# Side-chain swaps in a minibinder against a putative ABC transporter subunit

The target was a putative ABC transport system ATP-binding protein from Pseudomonadota.

Target sequence: MNTTLRDSTPVVAMRGVSKAYRLGAVQVPALHAADVDVRSGEMVALTGPSGSGKSTLLHIAGLIDTADAGSYALAGTATMQLDETRRTHLRRNAIGFVFQSFNLVPVMTVAENVEYPLFLDGMPRREARDRVAAMLARVGLADRAKHRPDELSGGQRQRVAIARALVKQPRLLIADEPTANLDSHTADEVIAVIRELCHEAGTACLIATHDDRLTAHCDRVLALRDGAIQ

Starting binder: MSENSKRLLSKLEKIAKILDENFPDSPDARIVYGLVKYLIKQLLKKPEDVIVKVKLIFALDGIEKFVERLKKAHQ

Co-folded model of the target and the binder:
């Protein structure tokens, strides 16, 4: 349930989240007791140098990976003890993910790229097409619906990826360097789309980025260094 | 290729076979088959790439549910 009134419960609520990986005989710590809150409609930037633990934090938030210690509740659901079926259900329904490299399916049209998560969920095709058409209009790509990804600019491809991630109306958007490799003007367009769509829908947004333009548009910035929130 | 990547590939290949052989006339199955073939290609190209694996996990969540619904509709 999306609660946009005075409810102070975060969409992402992490307390003491720790993670280490084993590389051969060596255990490599990735997160040290991270506390993270991201609220409905809030954009939070996650910054820090390469190797600081940003990807680990995003993957735990995305239910791709599981913390070794601490707690994480997503949209009010405690996640640490979920079995795989419940984790899959929560991930599929509550989380959208935007990648640096767009990751559009090249053999699908723009509309099909945005649509396929809906029809995989069993949404009737007419309803899915109507929702896709509305989303494409909102990202300024209504006239590109039948085009393929290779006919689009990098910025247009990223707007399609954002549309795909948000079309299911997730509670959480995770973005991993969404403006990397974009020129200044194109990055500004992508930032505006993320901000507008997430704010209007009340979507919590957690963005890993080195882009000062993007952090300037976020409500908060969390700096990560050597696995710890600064 | 790691054991994790081999398991993902085996799962994708099994799904592709089901869609192609058991539902050849389903238009929706043909669309999902194309998606699965694309994901196989991505995994074979960069089997240990973290971004590829994250994409696969999010896609597989829906693909597996779709296949189960398709099987039930044809029982």
């Amino acid at each position: 349930m999306n609660t946009t009134l005075r409810d102070s419960t975060p969409v992402v609520a992490m307390r003491g989240v720790s993670k280490a990986y084993r590389l051969g005989a060596v255990q490599v710590p990735a997160l040290h007791a991270a506390d993270v809150d991201v609220r409905s409609g809030e954009m939070v930037a996650l910054t820090g140098p390469s190797g600081s633990g940003k990807s680990t934090l995003l993957h735990i938030a995305g239910l791709i990976d599981t913390a070794d210690a601490g707690s994480y509740a997503l949209a009010g659901t405690a996640t640490m003890q979920l079995d795989e079926t419940r984790r899959t259900h929560l991930r599929r329904n509550a989380i959208g993910f935007v990648f640096q490299s767009f990751n559009l399916v090249p053999v699908m049209t723009v509309a099909e790229n945005v649509e396929y998560p809906l029809f995989l969920d069993g949404m009737p095709r007419r309803e899915a097409r109507d929702r896709v058409a509305a989303m494409l209009a909102r990202v300024g790509l209504a006239d590109r619906a039948k085009h393929r990804p290779d006919e689009l600019s990098g910025g247009q491809r990223q707007r399609v990826a954002i549309a795909r991630a948000l079309v299911k109306q997730p509670r959480l958007l995770i973005a991993d360097e969404p403006t990397a490799n974009l020129d200044s003007h194109t990055a500004d367009e992508v930032i505006a789309v993320i901000r507008e769509l997430c704010h209007e829908a009340g979507t919590a947004c957690l963005i890993a980025t080195h882009d000062d333009r993007l952090t300037a548009h976020c409500d908060r910035v969390l700096a990560l260094r050597d696995g710890a929130i600064q | 290729m790691s054991e994790n990547s081999k398991r993902l590939l085996s799962k994708l290949e099994k799904i592709a076979k089901i869609l192609d052989e058991n539902f050849p006339d389903s238009p929706d199955a043909r669309i999902v088959y194309g998606l699965v073939k694309y994901l196989i290609k991505q995994l074979l190209k960069k089997p240990e790439d973290v971004i590829v694996k994250v994409k696969l996990i999010f896609a597989l969540d829906g693909i597996e549910k779709f296949v189960e619904r398709l099987k039930k509709a044809h029982q």

Every structure and outcome here was predicted by computation, not measured.

## 1. Positions 28 and 58

The first variant changed the binder's aspartate 28 to phenylalanine and phenylalanine 58 to tryptophan. Asp28 had formed a salt bridge with target Arg125, while Phe58 sat among target Ile64, Arg91, Ile95 and Phe97.

Set against the reference (the best design so far, initially the starting binder), predicted affinity came out far behind. No reliable pose emerged. Losing the charge pair or crowding the pocket could have been responsible.

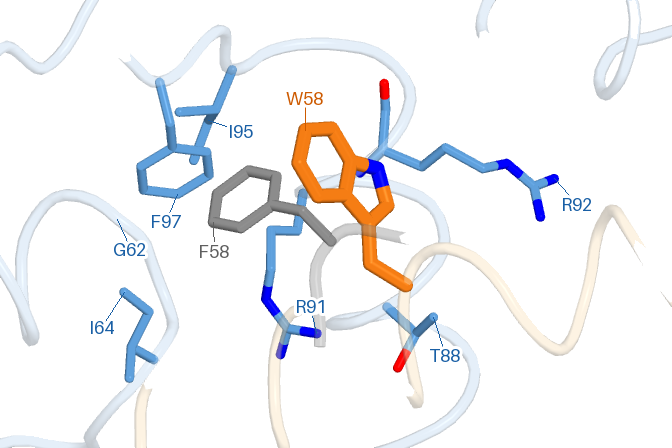
Phenylalanine 58 to tryptophan, with the old side chain gray, the new one orange and target residues, including Ile64, Arg91 and Phe97, blue. Here and below, any dashes link polar atoms that lie close in one sampled model; the discussion ignores those that don't recur across predictions.

## 2. Positions 35 and 68

Next came leucine 35 to aspartate in helix 2 and glutamate 68 to lysine in helix 3. Leu35 had rested against target Tyr116, while Glu68 had no consistent partner.

The computed verdict was strongly destabilizing for binding. The binder could not be placed with confidence, so no contacts showed which swap mattered.

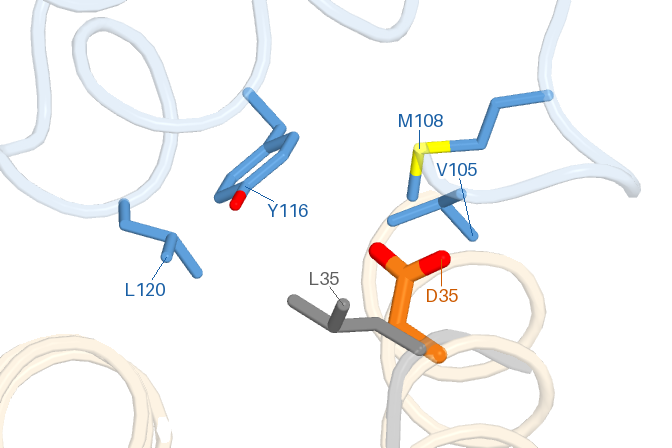
Leucine 35 to aspartate, overlaid on the reference pose near target Val105, Met108 and Tyr116.

## 3. Positions 28 and 61

This variant took aspartate 28 to glutamine and aspartate 61 to arginine. The aspartates had paired with target Arg125 and Arg91 respectively, and Asp61 also touched target Thr88 and Arg92.

Benchmarked against the reference, it ranked far lower for predicted binding and had no dependable pose. Removing both salt bridges while putting a positive charge beside two target arginines probably spoiled the electrostatic match.

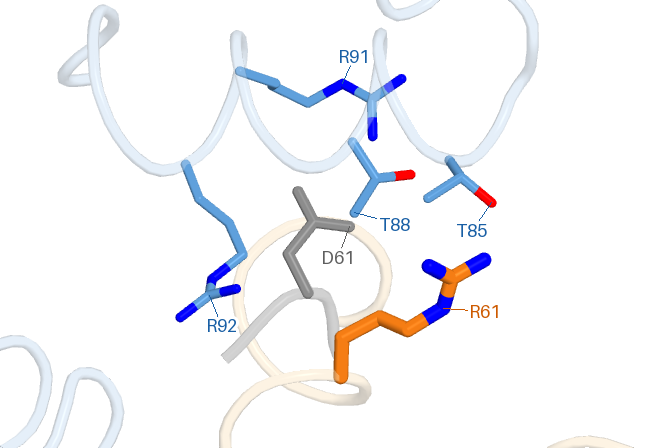
Aspartate 61 to arginine, with target Thr88, Arg91 and Arg92.

## 4. Positions 32 and 35

Both swaps lay in helix 2: valine 32 to leucine and leucine 35 to valine. Val32 had contacted target Phe119 and Leu120, and Leu35 target Tyr116.

Relative to the reference, modelled binding deteriorated sharply. Both new residues leaned on Tyr116, position 32 left its former partners, and binder Lys55 lost its hydrogen bond to target Asn103. Shape apparently mattered even with hydrophobic character preserved.

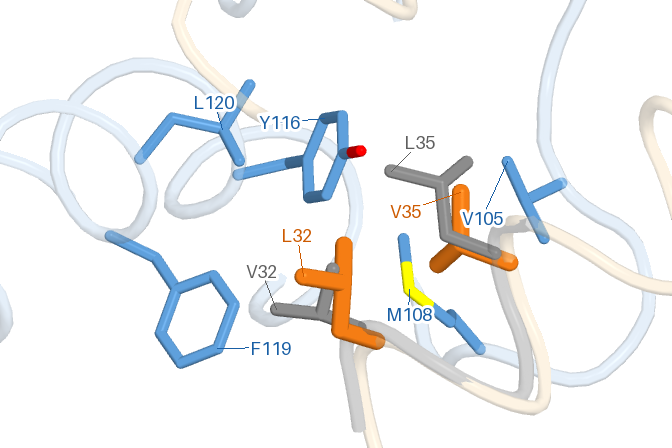
Leucine 35 to valine and valine 32 to leucine, with target Tyr116, Phe119 and Leu120.

## 5. Positions 62 and 66

In helix 3, glycine 62 went to tyrosine and phenylalanine 66 to methionine. Gly62 had only grazed target Arg92 and Leu120, whereas Phe66 lay against target Phe119 and Leu120.

Expected affinity came out far behind the reference, with no trustworthy placement. There may have been no room for a ring at position 62, though losing the one at 66 could also have hurt.

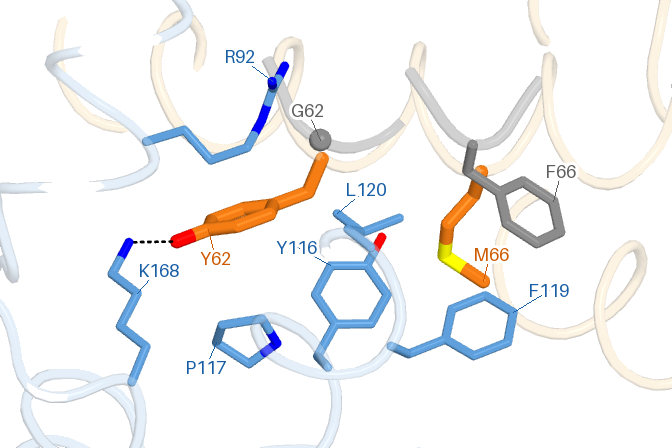
Glycine 62 to tyrosine and phenylalanine 66 to methionine, with target Arg92, Phe119 and Leu120.

## 6. Positions 63 and 66

Here the swaps were isoleucine 63 to arginine and phenylalanine 66 to valine. Both original residues had covered target Leu120, with Phe66 also reaching target Phe119.

The pair was predicted to be heavily destabilizing for binding, and the pose was uncertain. A charge and a shorter side chain were probably poor cover for this hydrophobic patch.

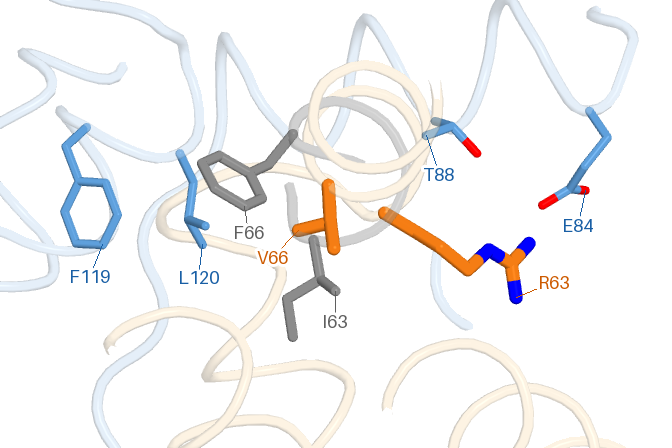
Phenylalanine 66 to valine and isoleucine 63 to arginine, overlaid on the reference pose with target Thr88, Phe119 and Leu120.

## 7. Positions 38 and 69

This variant combined tyrosine 38 to tryptophan with arginine 69 to tyrosine. Tyr38 had hydrogen-bonded to the target backbone at Leu104 and touched the adjoining Val105 and Pro106. Arg69 had bonded to the target backbone at Phe119 and Leu120 and touched Asp121.

It ranked far below the reference for computed binding, without a convincing pose. The new rings may have been unable to position their donors toward those backbone groups.

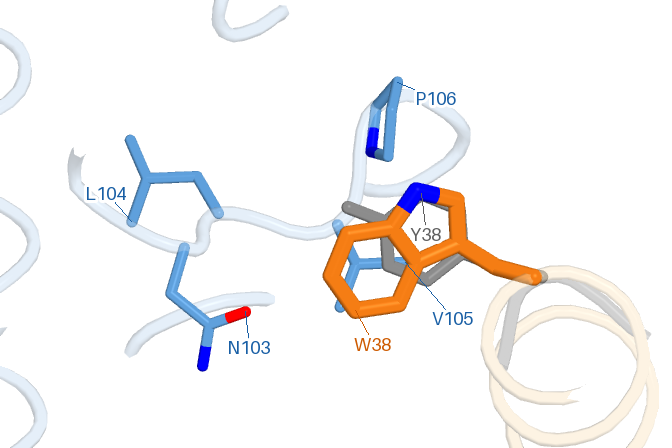
Tyrosine 38 to tryptophan, with target Leu104, Val105 and Pro106.

## 8. Positions 55 and 65

Helix 3 received lysine 55 to isoleucine and lysine 65 to histidine. Lys55 had lain against target Phe99 and Asn103, hydrogen-bonding to the latter. Lys65 had contacted target Arg92, another positive residue.

Predicted binding improved greatly, and this variant became the reference. Ile55 kept both neighbours without the hydrogen bond, and His65 touched target Arg92 and Asp121. Isoleucine plausibly suited the Phe99 ring, while a mostly neutral histidine would ease repulsion from Arg92. Their contributions could not be separated.

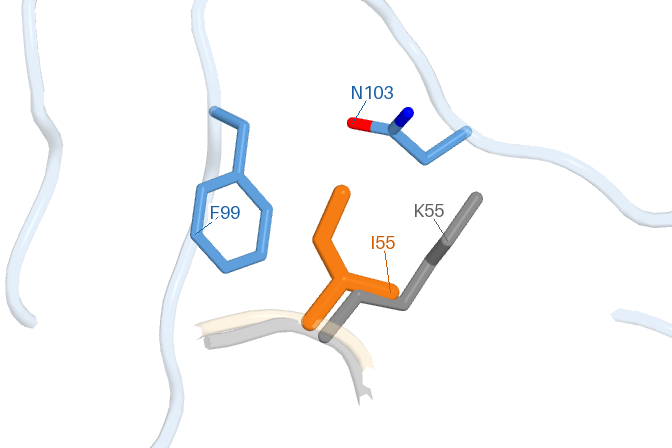
Lysine 55 to isoleucine, with target Phe99 and Asn103.

## 9. Positions 31 and 69

The swaps were isoleucine 31 to tyrosine and arginine 69 to lysine. Ile31, in helix 2, had touched target Phe119, and Arg69 had bonded to the target backbone at Phe119 and Leu120.

Modelled affinity came out behind the reference. Tyr31 reached target Met108 as well as Phe119, Lys69 bonded to the backbone of target Asp121 instead, and binder His65 gained a bond to target Arg92. The added contacts perhaps failed to offset losing arginine's ability to span two backbone carbonyls.

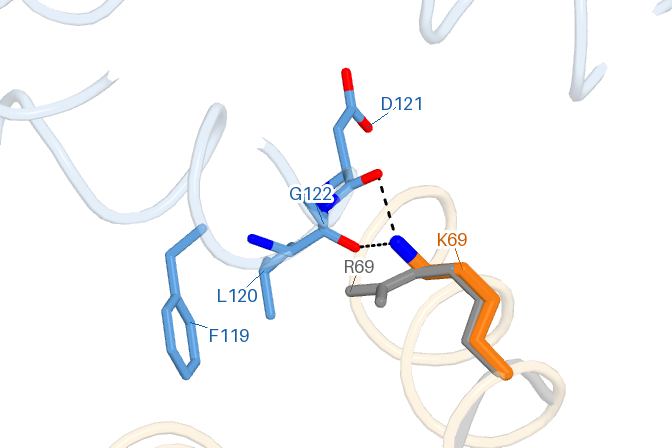
Arginine 69 to lysine, with target Phe119, Leu120 and Asp121.

## 10. Positions 55 and 65

This time isoleucine 55 went to arginine and histidine 65 to lysine. Ile55 had contacted target Phe99 and Asn103, and His65 target Arg92 and Asp121.

The predicted verdict was strongly destabilizing for binding. Arg55 hydrogen-bonded to Asn103, Lys65 again sat near Arg92, and binder Ile31 lost contact with target Phe119. Together with variant 8, this suggested that positive charge at these two positions cost more than the hydrogen bond returned.

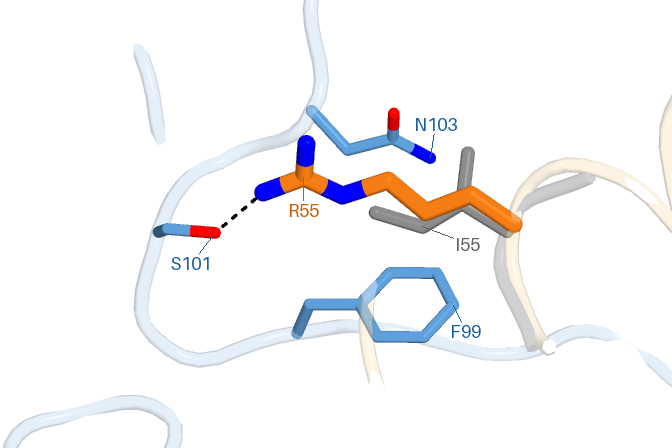
Isoleucine 55 to arginine, with target Phe99, Ser101 and Asn103.

## 11. Positions 58 and 66

Two aromatic residues changed: phenylalanine 58 to methionine and phenylalanine 66 to tryptophan. Phe58 had occupied the target pocket of Ile64, Arg91, Ile95 and Phe97, and Phe66 had covered target Phe119 and Leu120.

Benchmarked against the reference, the variant ranked lower for expected binding. Trp66 kept both partners, but Met58 retained only Arg91 and Phe97. Binder Ile57 picked up Ile64, while binder Ile31 and Val32 lost Phe119 and Leu120 respectively. An underfilled pocket or displacement by the larger ring could explain the drop.

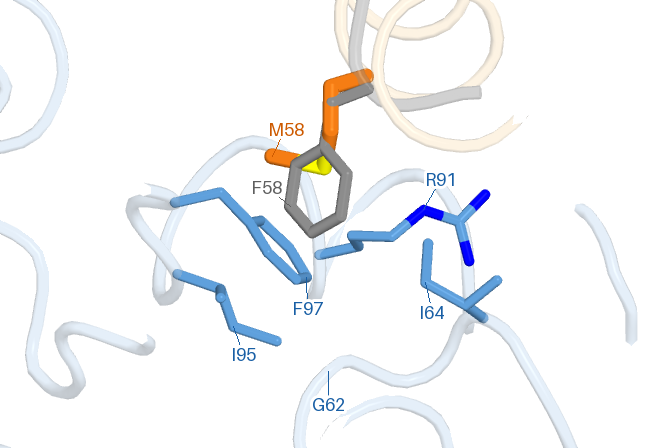
Phenylalanine 58 to methionine, with target Ile64, Arg91, Ile95 and Phe97.

## 12. Positions 38 and 56

This variant carried tyrosine 38 to arginine and leucine 56 to valine. Tyr38 had engaged the target loop at Leu104, Val105 and Pro106, while Leu56 made no lasting target contact.

Computed binding improved, so both swaps entered the reference. Arg38 preserved the loop contacts, including the backbone hydrogen bond. Binder Gln42 and His65 gained bonds to target Asn103 and Arg92 respectively, although binder Val32, Ile51 and Ile57 lost some packing. A flexible donor may have suited the loop, but an indirect effect of Val56 remained possible.

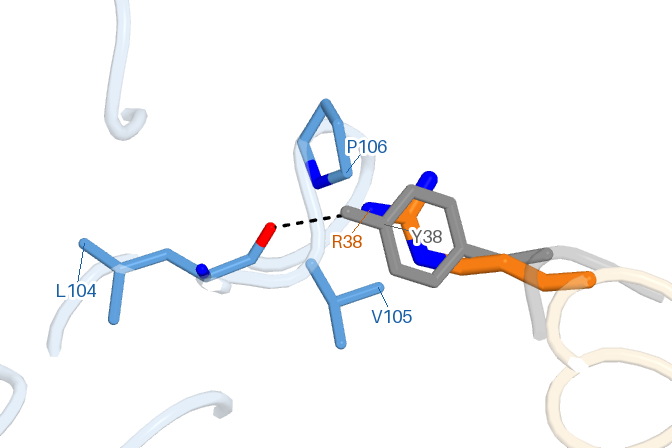
Tyrosine 38 to arginine, with target Leu104, Val105 and Pro106.

## 13. Positions 35 and 51

The swaps were leucine 35 to aspartate and, in helix 3, isoleucine 51 to glutamate. Leu35 had rested on target Val105, Met108 and Tyr116, while Ile51 only brushed target Phe99.

Predicted affinity came out ahead, making this the reference. Asp35 hydrogen-bonded to Tyr116. Glu51 lay along Phe99 and bonded to the target backbone at Gln100 and Ser101, plus the Ser101 side chain. Binder Arg38 switched its bond from target Leu104 to Asn103, which binder Gln42 released.

A carboxylate likely suited the loop's amide and hydroxyl donors. Asp35 had also appeared in variant 2, with a different companion and background, so its own contribution stayed unclear.

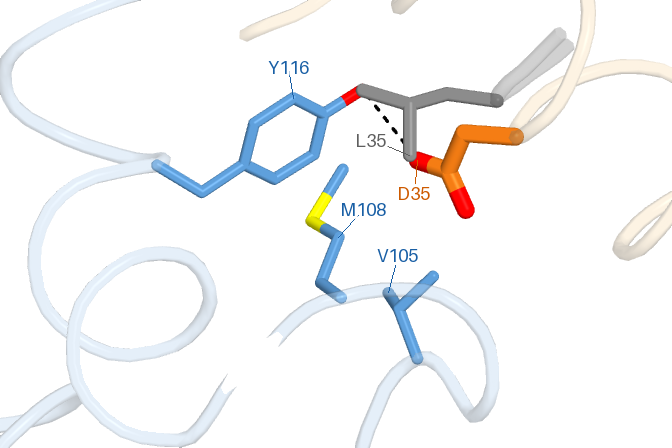
Leucine 35 to aspartate, with target Val105, Met108 and Tyr116.

## 14. Positions 31 and 69

Isoleucine 31 to tyrosine was now paired with arginine 69 to methionine. Ile31 had touched target Phe119, and Arg69 had held the target backbone at Phe119 and Leu120.

The modelled verdict was severely destabilizing for binding. The binder adopted a different pose, with Tyr31 on target Pro106 and Val107, and Met69 on target Met108 and Glu112. Methionine's side chain cannot donate hydrogen bonds, which may have released an anchor.

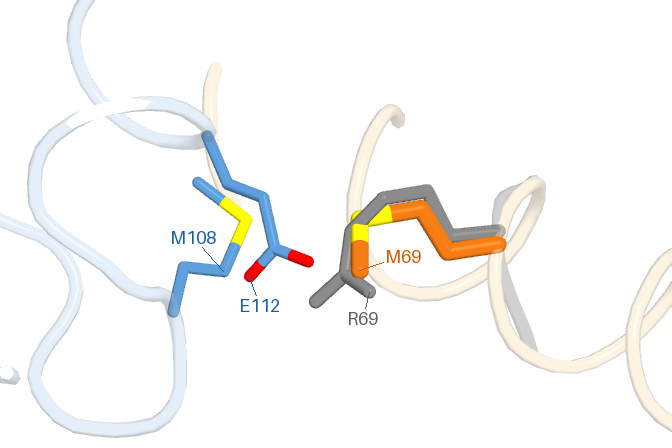
Arginine 69 to methionine, with the reference binder overlaid on the new pose beside target Met108 and Glu112.

## 15. Positions 51 and 55

This variant changed glutamate 51 to histidine and isoleucine 55 to tryptophan. Both had touched target Phe99, with Glu51 bonding to target Gln100 and Ser101, and Ile55 contacting target Asn103.

It ranked about equally for predicted binding, and the reference stayed. His51 only skimmed target Phe99 and Asp176, while Trp55 kept isoleucine's partners. The larger ring, or a regained bond from binder His65 to target Arg92, may have balanced the lost hydrogen bonds.

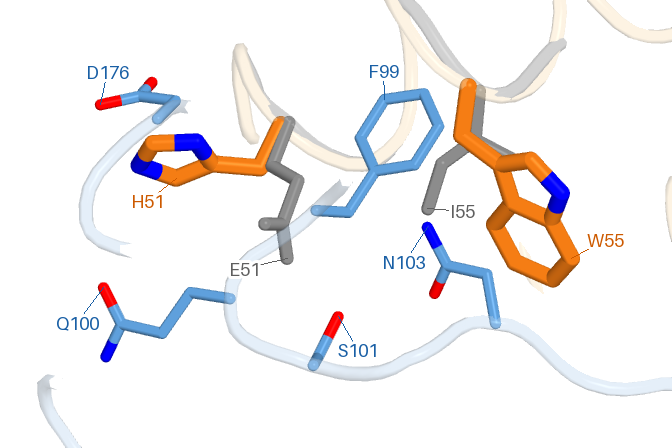
Isoleucine 55 to tryptophan and glutamate 51 to histidine, with target Phe99, Ser101 and Asn103.

## 16. Positions 57 and 65

In helix 3, isoleucine 57 went to aspartate and histidine 65 to glutamine. Ile57 had made glancing contact with target Ile64 and Arg91, and His65 had leaned on target Arg92.

Relative to the reference, expected binding deteriorated sharply, leaving no credible pose. Those modest contacts did not explain so large a drop, though aspartate might have weakened the helix.

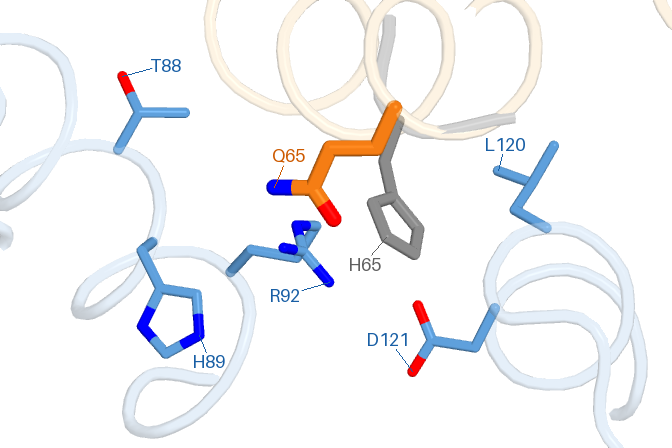
Histidine 65 to glutamine, overlaid on the reference pose with target Arg92, Leu120 and Asp121.

## The best design and what the predictions favored

Variant 13 was the overall best, with a confidently modelled interface and predicted binding far ahead of the start. It carried Asp35, Arg38, Glu51, Ile55, Val56 and His65.

Final binder: MSENSKRLLSKLEKIAKILDENFPDSPDARIVYGDVKRLIKQLLKKPEDVEVKVIVIFALDGIEHFVERLKKAHQ

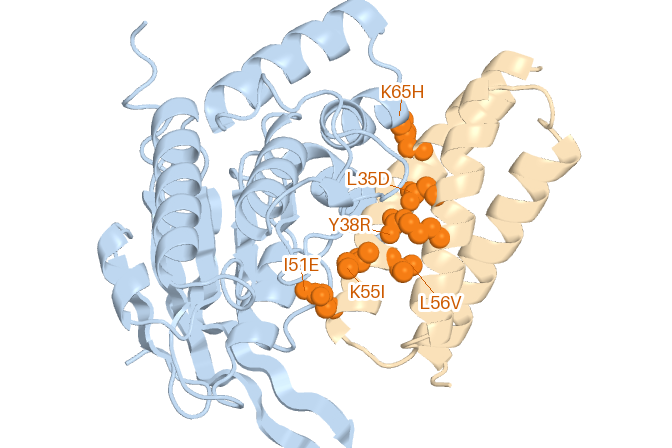
The final complex, with the target pale blue, the binder pale orange and side chains that differ from the start as orange spheres.

The predictions favored a binder covering two hydrophobic areas. Binder Val54, Ile55 and Phe58 met the target surface around Ile64, Phe97 and Phe99, while binder Ile31, Val32, Ile63 and Phe66 surrounded target Phe119 and Leu120. Phenylalanine was retained at 58 and 66, and position 55 appeared to prefer a nonpolar side chain.

Around these areas, they favored binder acids at 28 and 61 opposite target Arg125 and Arg91, and arginines at 38 and 69 as hydrogen-bond donors. The best model also placed carboxylates at 35 and 51 against target Tyr116 and Ser101, and histidine at 65 beside target Arg92.

They argued against positive charge at binder positions 55, 61, 63 and 65, bulk at 62, and replacing Arg69. Because every swap came in a pair, each single-position preference remains an inference.